# Substitutions in a minibinder against a flavodoxin-like protein

Target, a flavodoxin-like domain-containing protein from Gammaproteobacteria: MAKLNLVVGSMLGASEYVADHIAGLLEQAGHQTEIHNPASLARVLAEPEAIVLVVTSTHGAGDVPDNLQPFAKDLAEQRPDLDGWKYGVIALGDSSYDTFCQGGKTLDRLLAECGASRIGDRLDIDVTRHEIPEDAAEIWIRDWLALIA

Starting minibinder: SLEGFTEEELAIHEEIEALSDEVIEVSGDDAAVREVLRKIKALLKKLKRKNVPKVKKMFREKMKRNGVDNVDQGA

Here is the predicted structure of the unmutated complex.
Amino acid sequence: MAKLNLVVGSMLGASEYVADHIAGLLEQAGHQTEIHNPASLARVLAEPEAIVLVVTSTHGAGDVPDNLQPFAKDLAEQRPDLDGWKYGVIALGDSSYDTFCQGGKTLDRLLAECGASRIGDRLDIDVTRHEIPEDAAEIWIRDWLALIA
Amino acid sequence: SLEGFTEEELAIHEEIEALSDEVIEVSGDDAAVREVLRKIKALLKKLKRKNVPKVKKMFREKMKRNGVDNVDQGA
């Protein structure tokens, strides 16, 4: 059984609902979870055996939301050696923007550039197609759980 | 349509609509927009979860109609 550190970014709370929902599903599957809101890179780095699960929307023209911005900035500046680390990404966005899911894509890129390995595919949730993004995340997490077993 | 909203939720929606107008007014100042979005987030948390998507959709459509694109795309 694994521990997952969920790092959450949203300006209006959608990612918080998603993170709460899938933390419950992960715990029902026998994993331990901790939700980081706001996220701290130092706190996450203290647990190198935990899986990092990013749950984030996109603000403005493609920015990481405020509550995840310090984590992303520290990651980009410090560039810790994450060789052997594992992560997943759930991105929320609006497909009518050119920067659809850019917040999640940025975190995905930064973690990979530091040497971490992504478990499975990034989930990009389009809120114009999913009024309750937790439902899309639930379908994805059921498949994703098989990859972390 | 706000069918099924309680009297309290209708009042919350009215406050969110007023704050949405403020977002439009300050849309050239990203720091000001972020502050108003924090107020909207706090009000959204007071709604029943099932009613949140409708209010967010109305907010998103209002921002698009007014050309405001420095808002949370994932709502």
């Amino acid at each position: 059984m694994a521990k997952l550190n969920l790092v959450v970014g949203s300006m209006l709370g959608a990612s918080e609902y998603v993170a709460d929902h899938i933390a419950g599903l992960l715990e029902q599957a026998g994993h331990q979870t901790e939700i980081h809101n706001p996220a701290s890179l130092a706190r996450v780095l203290a647990e190198p055996e935990a899986i990092v699960l990013v749950v984030t929307s996109t603000h403005g023209a493609g920015d990481v939301p405020d509550n995840l911005q310090p984590f992303a900035k520290d990651l980009a500046e410090q560039r810790p050696d994450l060789d052997g680390w594992k992560y997943g990404v759930i991105a929320l966005g609006d497909s009518s923007y050119d920067t659809f899911c850019q917040g999640g894509k940025t975190l995905d890129r930064l973690l990979a550039e530091c040497g971490a390995s992504r478990i499975g595919d990034r989930l990009d949730i389009d809120v114009t197609r999913h009024e309750i993004p937790e439902d899309a995340a639930e379908i994805w997490i059921r498949d994703w759980l098989a990859l972390i077993a | 349509s706000l069918e099924g909203f309680t009297e309290e939720e209708l009042a919350i929606h009215e406050e969110i609509e007023a704050l949405s107008d403020e977002v439009i007014e300050v849309s050239g100042d990203d720091a000001a927009v972020r502050e108003v979005l924090r107020k909207i987030k706090a009000l959204l948390k007071k709604l029943k979860r099932k009613n949140v998507p409708k209010v967010k959709k109305m907010f998103r459509e209002k921002m698009k109609r007014n050309g405001v694109d420095n808002v949370d795309q994932g709502a």

All structures and binding effects here are a model's predictions, presumably reasonable guesses rather than measurements.

## Trial 1: R49→F + Q73→V

Predicted binding was much weaker than for the starting design, the first baseline. In binder helix 3, R49 had rested against target Y17 and formed a salt bridge with E134. Q73, in the binder's C-terminal loop, had hydrogen-bonded to target T58, G60 and T99. Both replacements were hydrophobic, so lost polar pairing was a plausible cause, but the variant could not be placed reliably on the target. The baseline was kept.

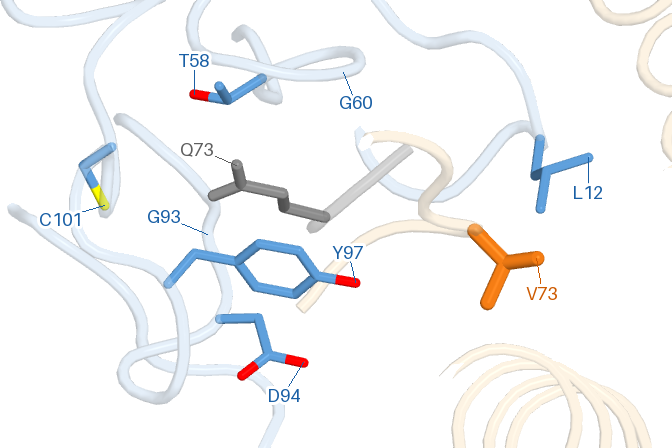
Q73→V laid onto the earlier pose near target T58, G60 and Y97, with the old side chain gray, the new one orange and target residues blue. Throughout, dashed lines are the polar contacts of just the one model drawn; the text follows the consensus of the predictions, so the two can differ.

## Trial 2: L37→E

This variant was a much better predicted binder and became the baseline. L37, in binder helix 2, had lain against target M11 and L12. Glutamate preserved that packing and added a hydrogen bond to target H59, while binder D30 lost its own bond to that histidine. A side chain with a nonpolar stem and a polar tip may suit this spot, although the bond alone need not explain the gain.

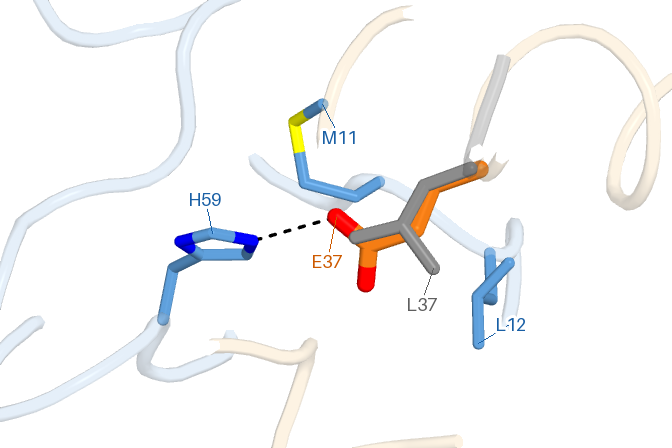
L37→E beside target M11, L12 and H59.

## Trial 3: L44→I

Predicted binding was essentially unchanged, and the baseline stayed. In this model, binder position 44 in helix 2 only grazed target L12 and Y17 with either residue. Moving a branch in such a loosely engaged side chain probably mattered little.

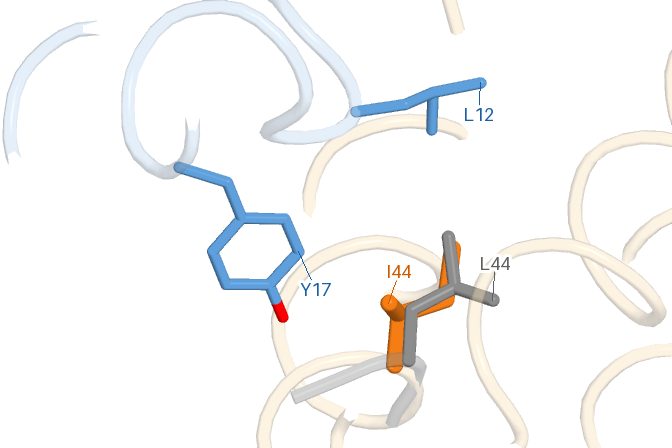
L44→I near target L12 and Y17.

## Trial 4: D69→P + D72→E

The pair weakened predicted binding and was dropped. In the binder's loop, D69 had leaned on target Y97, which proline hardly reached. E72 retained the aspartate's hydrogen bonds to target S57 and the backbone of M11 and L12, but its packing shifted from L12 toward S10 and S57. Either a stiffer loop or the longer acid could have been responsible.

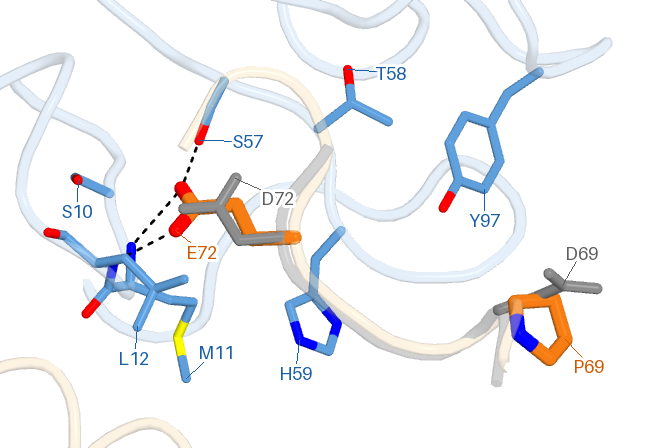
D72→E + D69→P with target S10, M11, L12, S57 and Y97.

## Trial 5: H13→Q + D69→K

Predicted binding was stronger, and both substitutions entered the baseline. Binder position 13, in helix 1, had no lasting target contact before or after. At position 69, packing against target Y97 gave way to a hydrogen bond from the binder's backbone, and binder K57 regained a salt bridge to target E131. Removing negative charge might help against this acidic target, but neither substitution was tested alone.

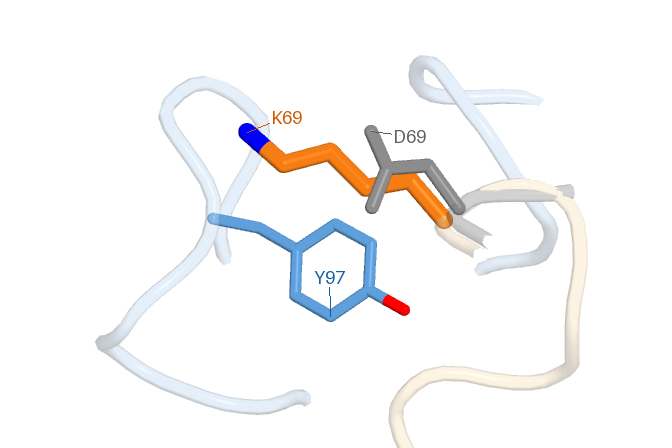
D69→K next to target Y97.

## Trial 6: E37→S + K64→E

This was a poorer predicted binder, so the baseline held. Serine lost the hydrogen bond from binder E37 to target H59 and scarcely reached M11 and L12. In helix 3, K64 had formed a salt bridge with target D94 and a hydrogen bond with S96, whereas E64 made no stable contact. Lost packing and repulsion from D94 were both possible causes.

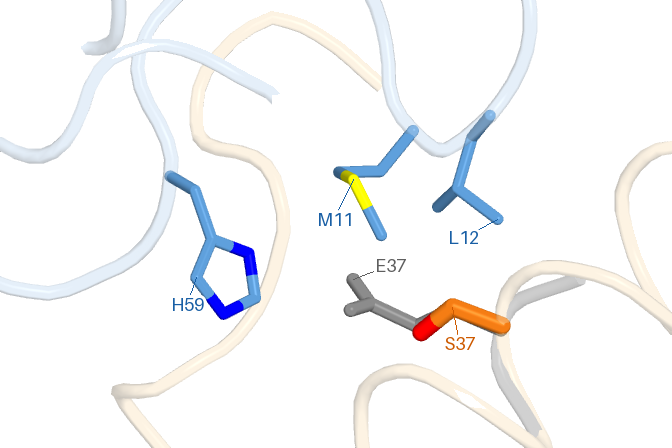
E37→S beside target M11, L12 and H59.

## Trial 7: N70→V

Predicted binding became much weaker, and valine was discarded. Both residues only brushed target H59 and G60, so direct contacts did not explain the drop. Nearby, binder K69 lost its backbone hydrogen bond to target Y97, and Q73 its bond to the D94 backbone. Asparagine can adopt backbone conformations that β-branched valine disfavors, so it may have helped shape the loop.

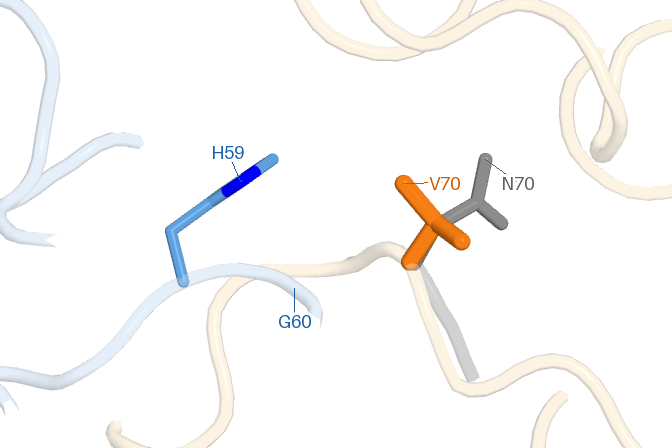
N70→V near target H59 and G60.

## Trial 8: P53→A

Alanine made no appreciable difference to predicted binding and was not retained. Binder P53, in helix 3, had sat against target E131, while A53 made only glancing contact with E131 and I132. The proline's packing appeared dispensable.

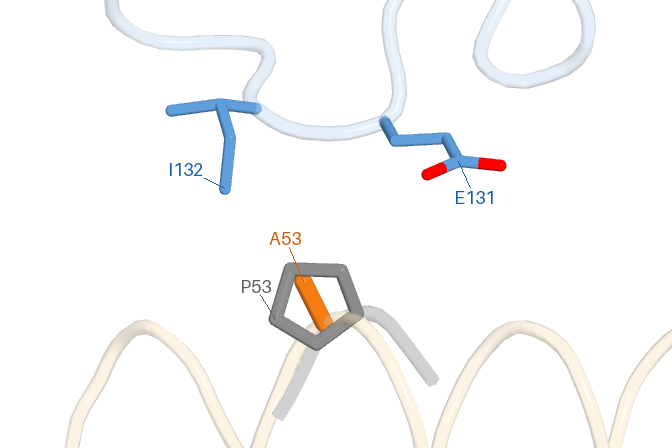
P53→A near target E131 and I132.

## Trial 9: R49→N + Q73→W

The result was a much poorer predicted binder, leaving the baseline in place. Binder N49 lost the salt bridge to target E134 and most contact with Y17. W73 kept the backbone pairing with target T58 and lay against D94 and Y97, but lost glutamine's hydrogen bonds to G60, D94 and T99. Aromatic bulk may be a poor replacement for those bonds, though, as in trial 1, the two positions could not be separated.

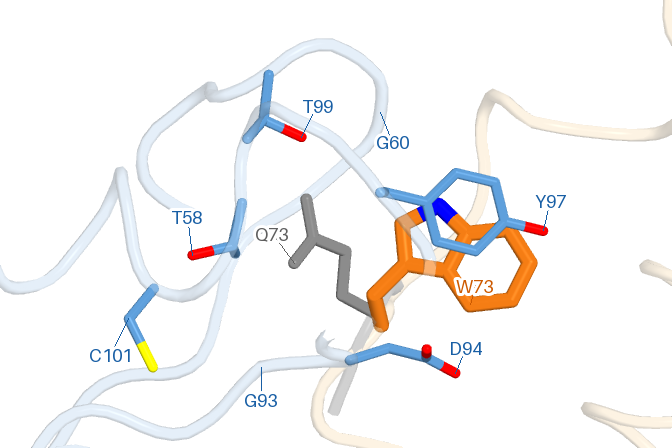
Q73→W among target T58, G60, D94, Y97 and T99.

## Trial 10: K41→D + K56→H

Predicted binding was stronger, and this variant became the baseline. In binder helix 3, H56 kept lysine's hydrogen bond to the target L12 backbone and added packing against L12 and A14. In helix 2, D41 still touched target M11 and L12, but replaced a salt bridge to E16 with a close approach of like charges. The ring's fit may have outweighed that repulsion, although neither effect was isolated.

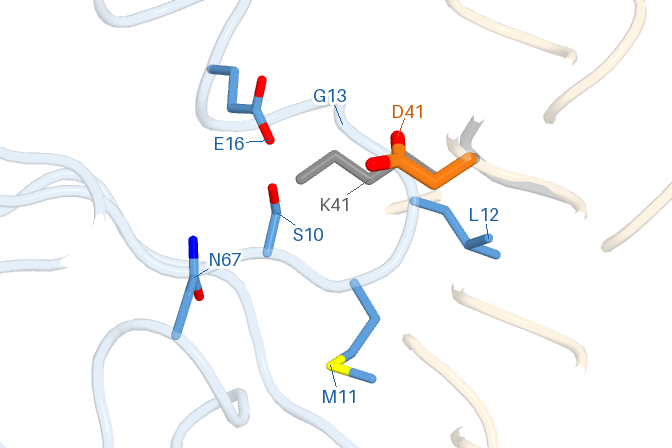
K41→D beside target M11, L12, G13 and E16.

## Trial 11: K64→Q + V71→Y

Predicted binding stayed about level, and the baseline was kept. Binder Q64 hydrogen-bonded to target D94 and S96, giving up lysine's salt bridge. Y71 preserved the backbone pairing with target G60, and also packed against and hydrogen-bonded to Y97. These additions brought no net benefit, perhaps because binder Q73 lost its bond to target T99.

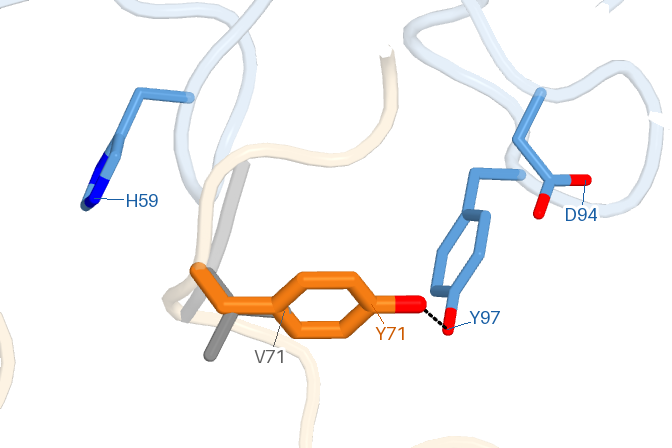
V71→Y near target H59, D94 and Y97.

## Trial 12: R34→K + K56 site, H56→W

The variant was a comparable predicted binder and was not adopted. In binder helix 2, K34 kept arginine's contacts with target M11 and H59 and its salt bridge to D66, but not the one to D63. W56 still hydrogen-bonded to the target L12 backbone, while its packing moved from L12 and A14 to A14 and Y17. Conserving the positive charge and an aromatic hydrogen-bond donor may have been enough.

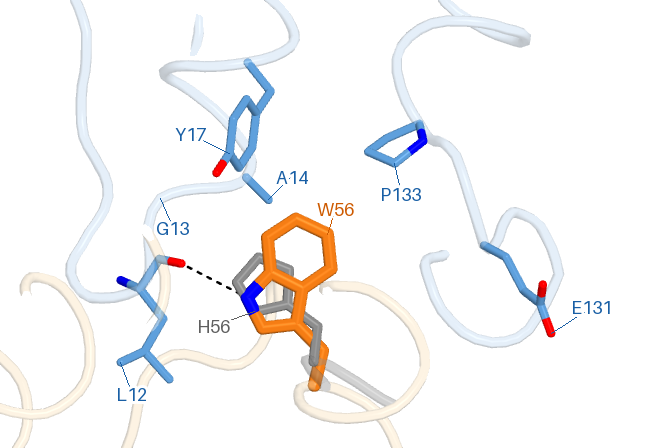
H56→W near target L12, A14 and Y17.

## Trial 13: E37→L + K69→T

There was little change in predicted binding, so the baseline stood. Restoring leucine at binder position 37 kept contact with target M11 and L12 but lost H59, and T69 hardly touched Y97. Given trial 2, this was surprising. New backbone hydrogen bonds from binder A75 to target L12 and G13 may have compensated, or glutamate's advantage may have depended on the surrounding sequence.

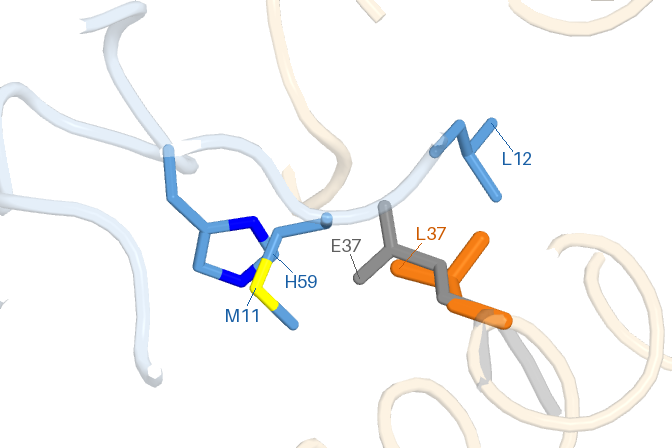
E37→L beside target M11, L12 and H59.

## Trial 14: K45→I + Q73→S

Predicted binding was weaker, and neither substitution was kept. Isoleucine removed the salt bridge between K45, in binder helix 2, and target E16. S73 hydrogen-bonded to the target T58 backbone and still touched Y97, but lost glutamine's contacts with G93, D94 and T99. Serine was probably too short to span the site, though the missing salt bridge could also have contributed.

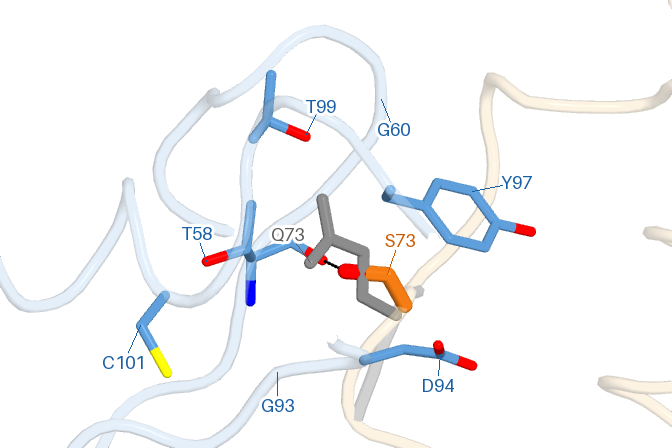
Q73→S among target T58, G93, D94, Y97 and T99.

## Trial 15: E37→W + P53→W

The two tryptophans gave a poorer predicted binder and were dropped. Binder W37 covered target M11, L12 and H59 without glutamate's hydrogen bond. W53 spread beyond proline's contact with target I132 to A14, Y17, P133 and E134. Meanwhile, binder R38 lost its salt bridge to target D66 and R34 its packing with H59, suggesting that the added bulk disturbed helix 2.

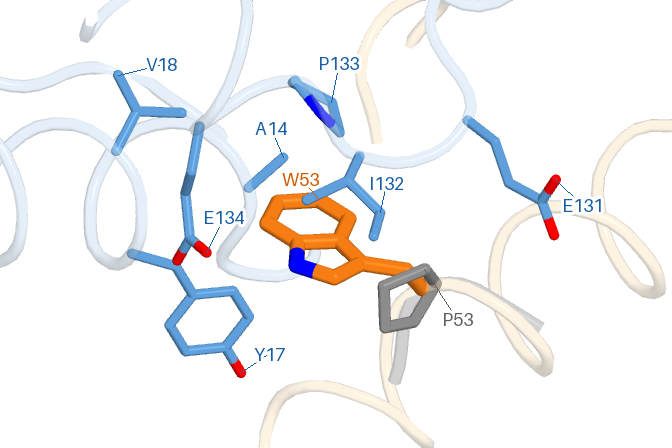
P53→W near target A14, Y17, I132, P133 and E134.

## Trial 16: R60→Q

Predicted binding was about the same, and the baseline remained. R60, in binder helix 3, had lain against target V127 and hydrogen-bonded to its backbone. Glutamine made no persistent contact. Either the arginine contributed little, or new backbone bonds from binder A75 to target L12 and G13 offset its loss.

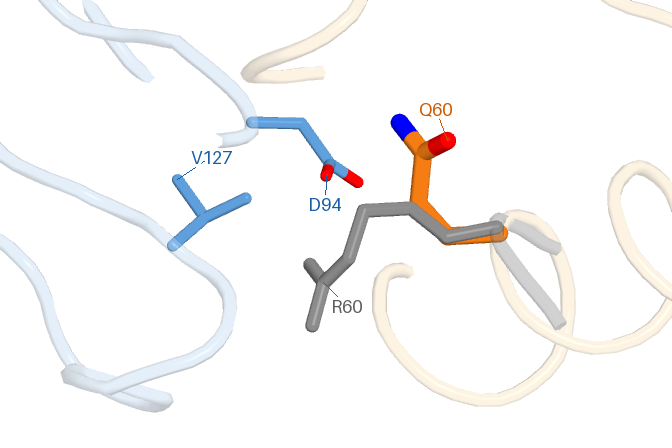
R60→Q near target D94 and V127.

## Trial 17: D72→S

Serine left predicted binding largely unaffected and was not carried forward. Binder S72 still touched target M11 and L12, but lost aspartate's hydrogen bonds to their backbone and to S57. The binder's terminal A75 gained backbone bonds to target S10, L12 and G13, so the tail may have had another way to engage this loop.

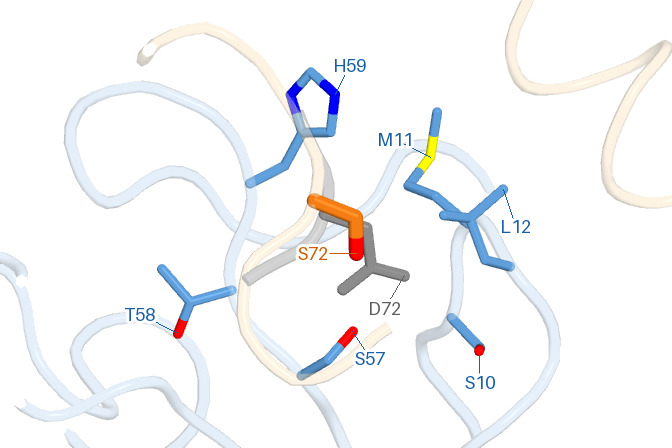
D72→S beside target S10, M11, L12 and S57.

## Trial 18: E37→K + Q73→T

Predicted binding was much weaker, and the baseline was retained. Binder K37 kept the same kinds of contact as glutamate, including a hydrogen bond to target H59. T73 held only a hydrogen bond to target D94, losing T58, G93, Y97 and T99, and binder V71 lost its backbone pairing with G60. This pointed to a disrupted binder loop, without excluding an effect of the charge reversal.

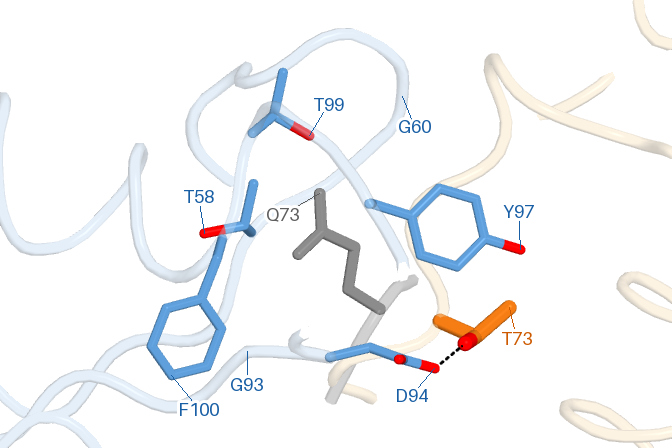
Q73→T among target T58, G60, D94, Y97 and T99.

## Trial 19: K64→N

This was a similar predicted binder, and the baseline was kept. Asparagine at binder position 64 made only slight contact with target D94 and S96, losing lysine's salt bridge and hydrogen bond. Together with trial 11, this suggested that positive charge was not required here.

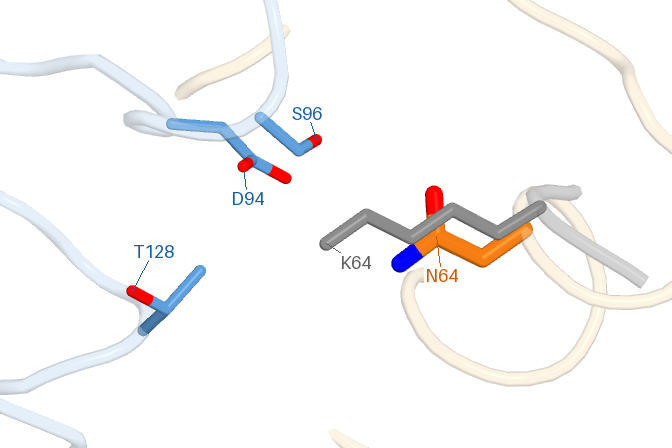
K64→N near target D94 and S96.

## The final design

The best design came from trial 10 and carried H13→Q + L37→E + K41→D + K56→H + D69→K. Its predicted binding was much stronger than that of the starting design, and its interface was modelled with confidence.

Final sequence: SLEGFTEEELAIQEEIEALSDEVIEVSGDDAAVREVERKIDALLKKLKRKNVPKVHKMFREKMKRNGVKNVDQGA

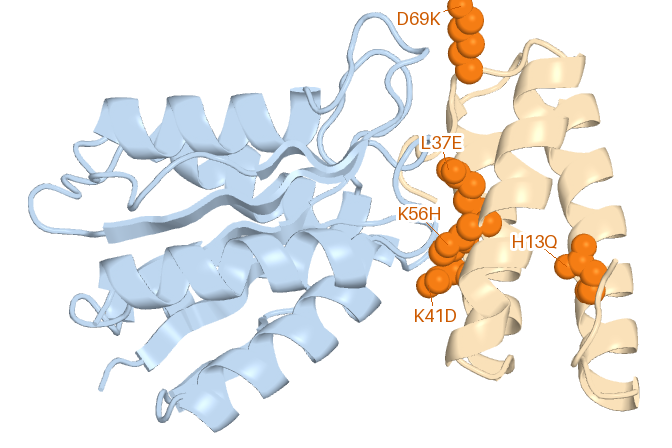
The final complex, with the target pale blue, the binder pale orange and side chains that differ from the start as orange spheres.

## What this target wants from a binder

The predictions favor a binder whose helices surround target M11 and L12 while its C-terminal loop runs along target S57 to G60 and Y97. In that loop, they favor asparagine at 70 and glutamine at 73, which reaches target D94 and T99. Every replacement of Q73 came with weaker predicted binding, although always alongside another substitution.

On the binder's helices, glutamate at 37 is favored for touching target M11 and L12 while bonding to H59, though leucine did as well in one later variant. Position 56 suits an aromatic hydrogen-bond donor, with histidine adopted alongside D41. Basic residues at 34, 38, 45 and 49 pair with target D63, D66, E16, D20 and E134, but their individual value was not established. Binder positions 44, 53, 60, 64 and 72 each tolerated a substitution made alone.

The predictions argue against valine at 70 and, less directly, against short or hydrophobic residues at 73, an acid at 64, and paired tryptophans at 37 and 53.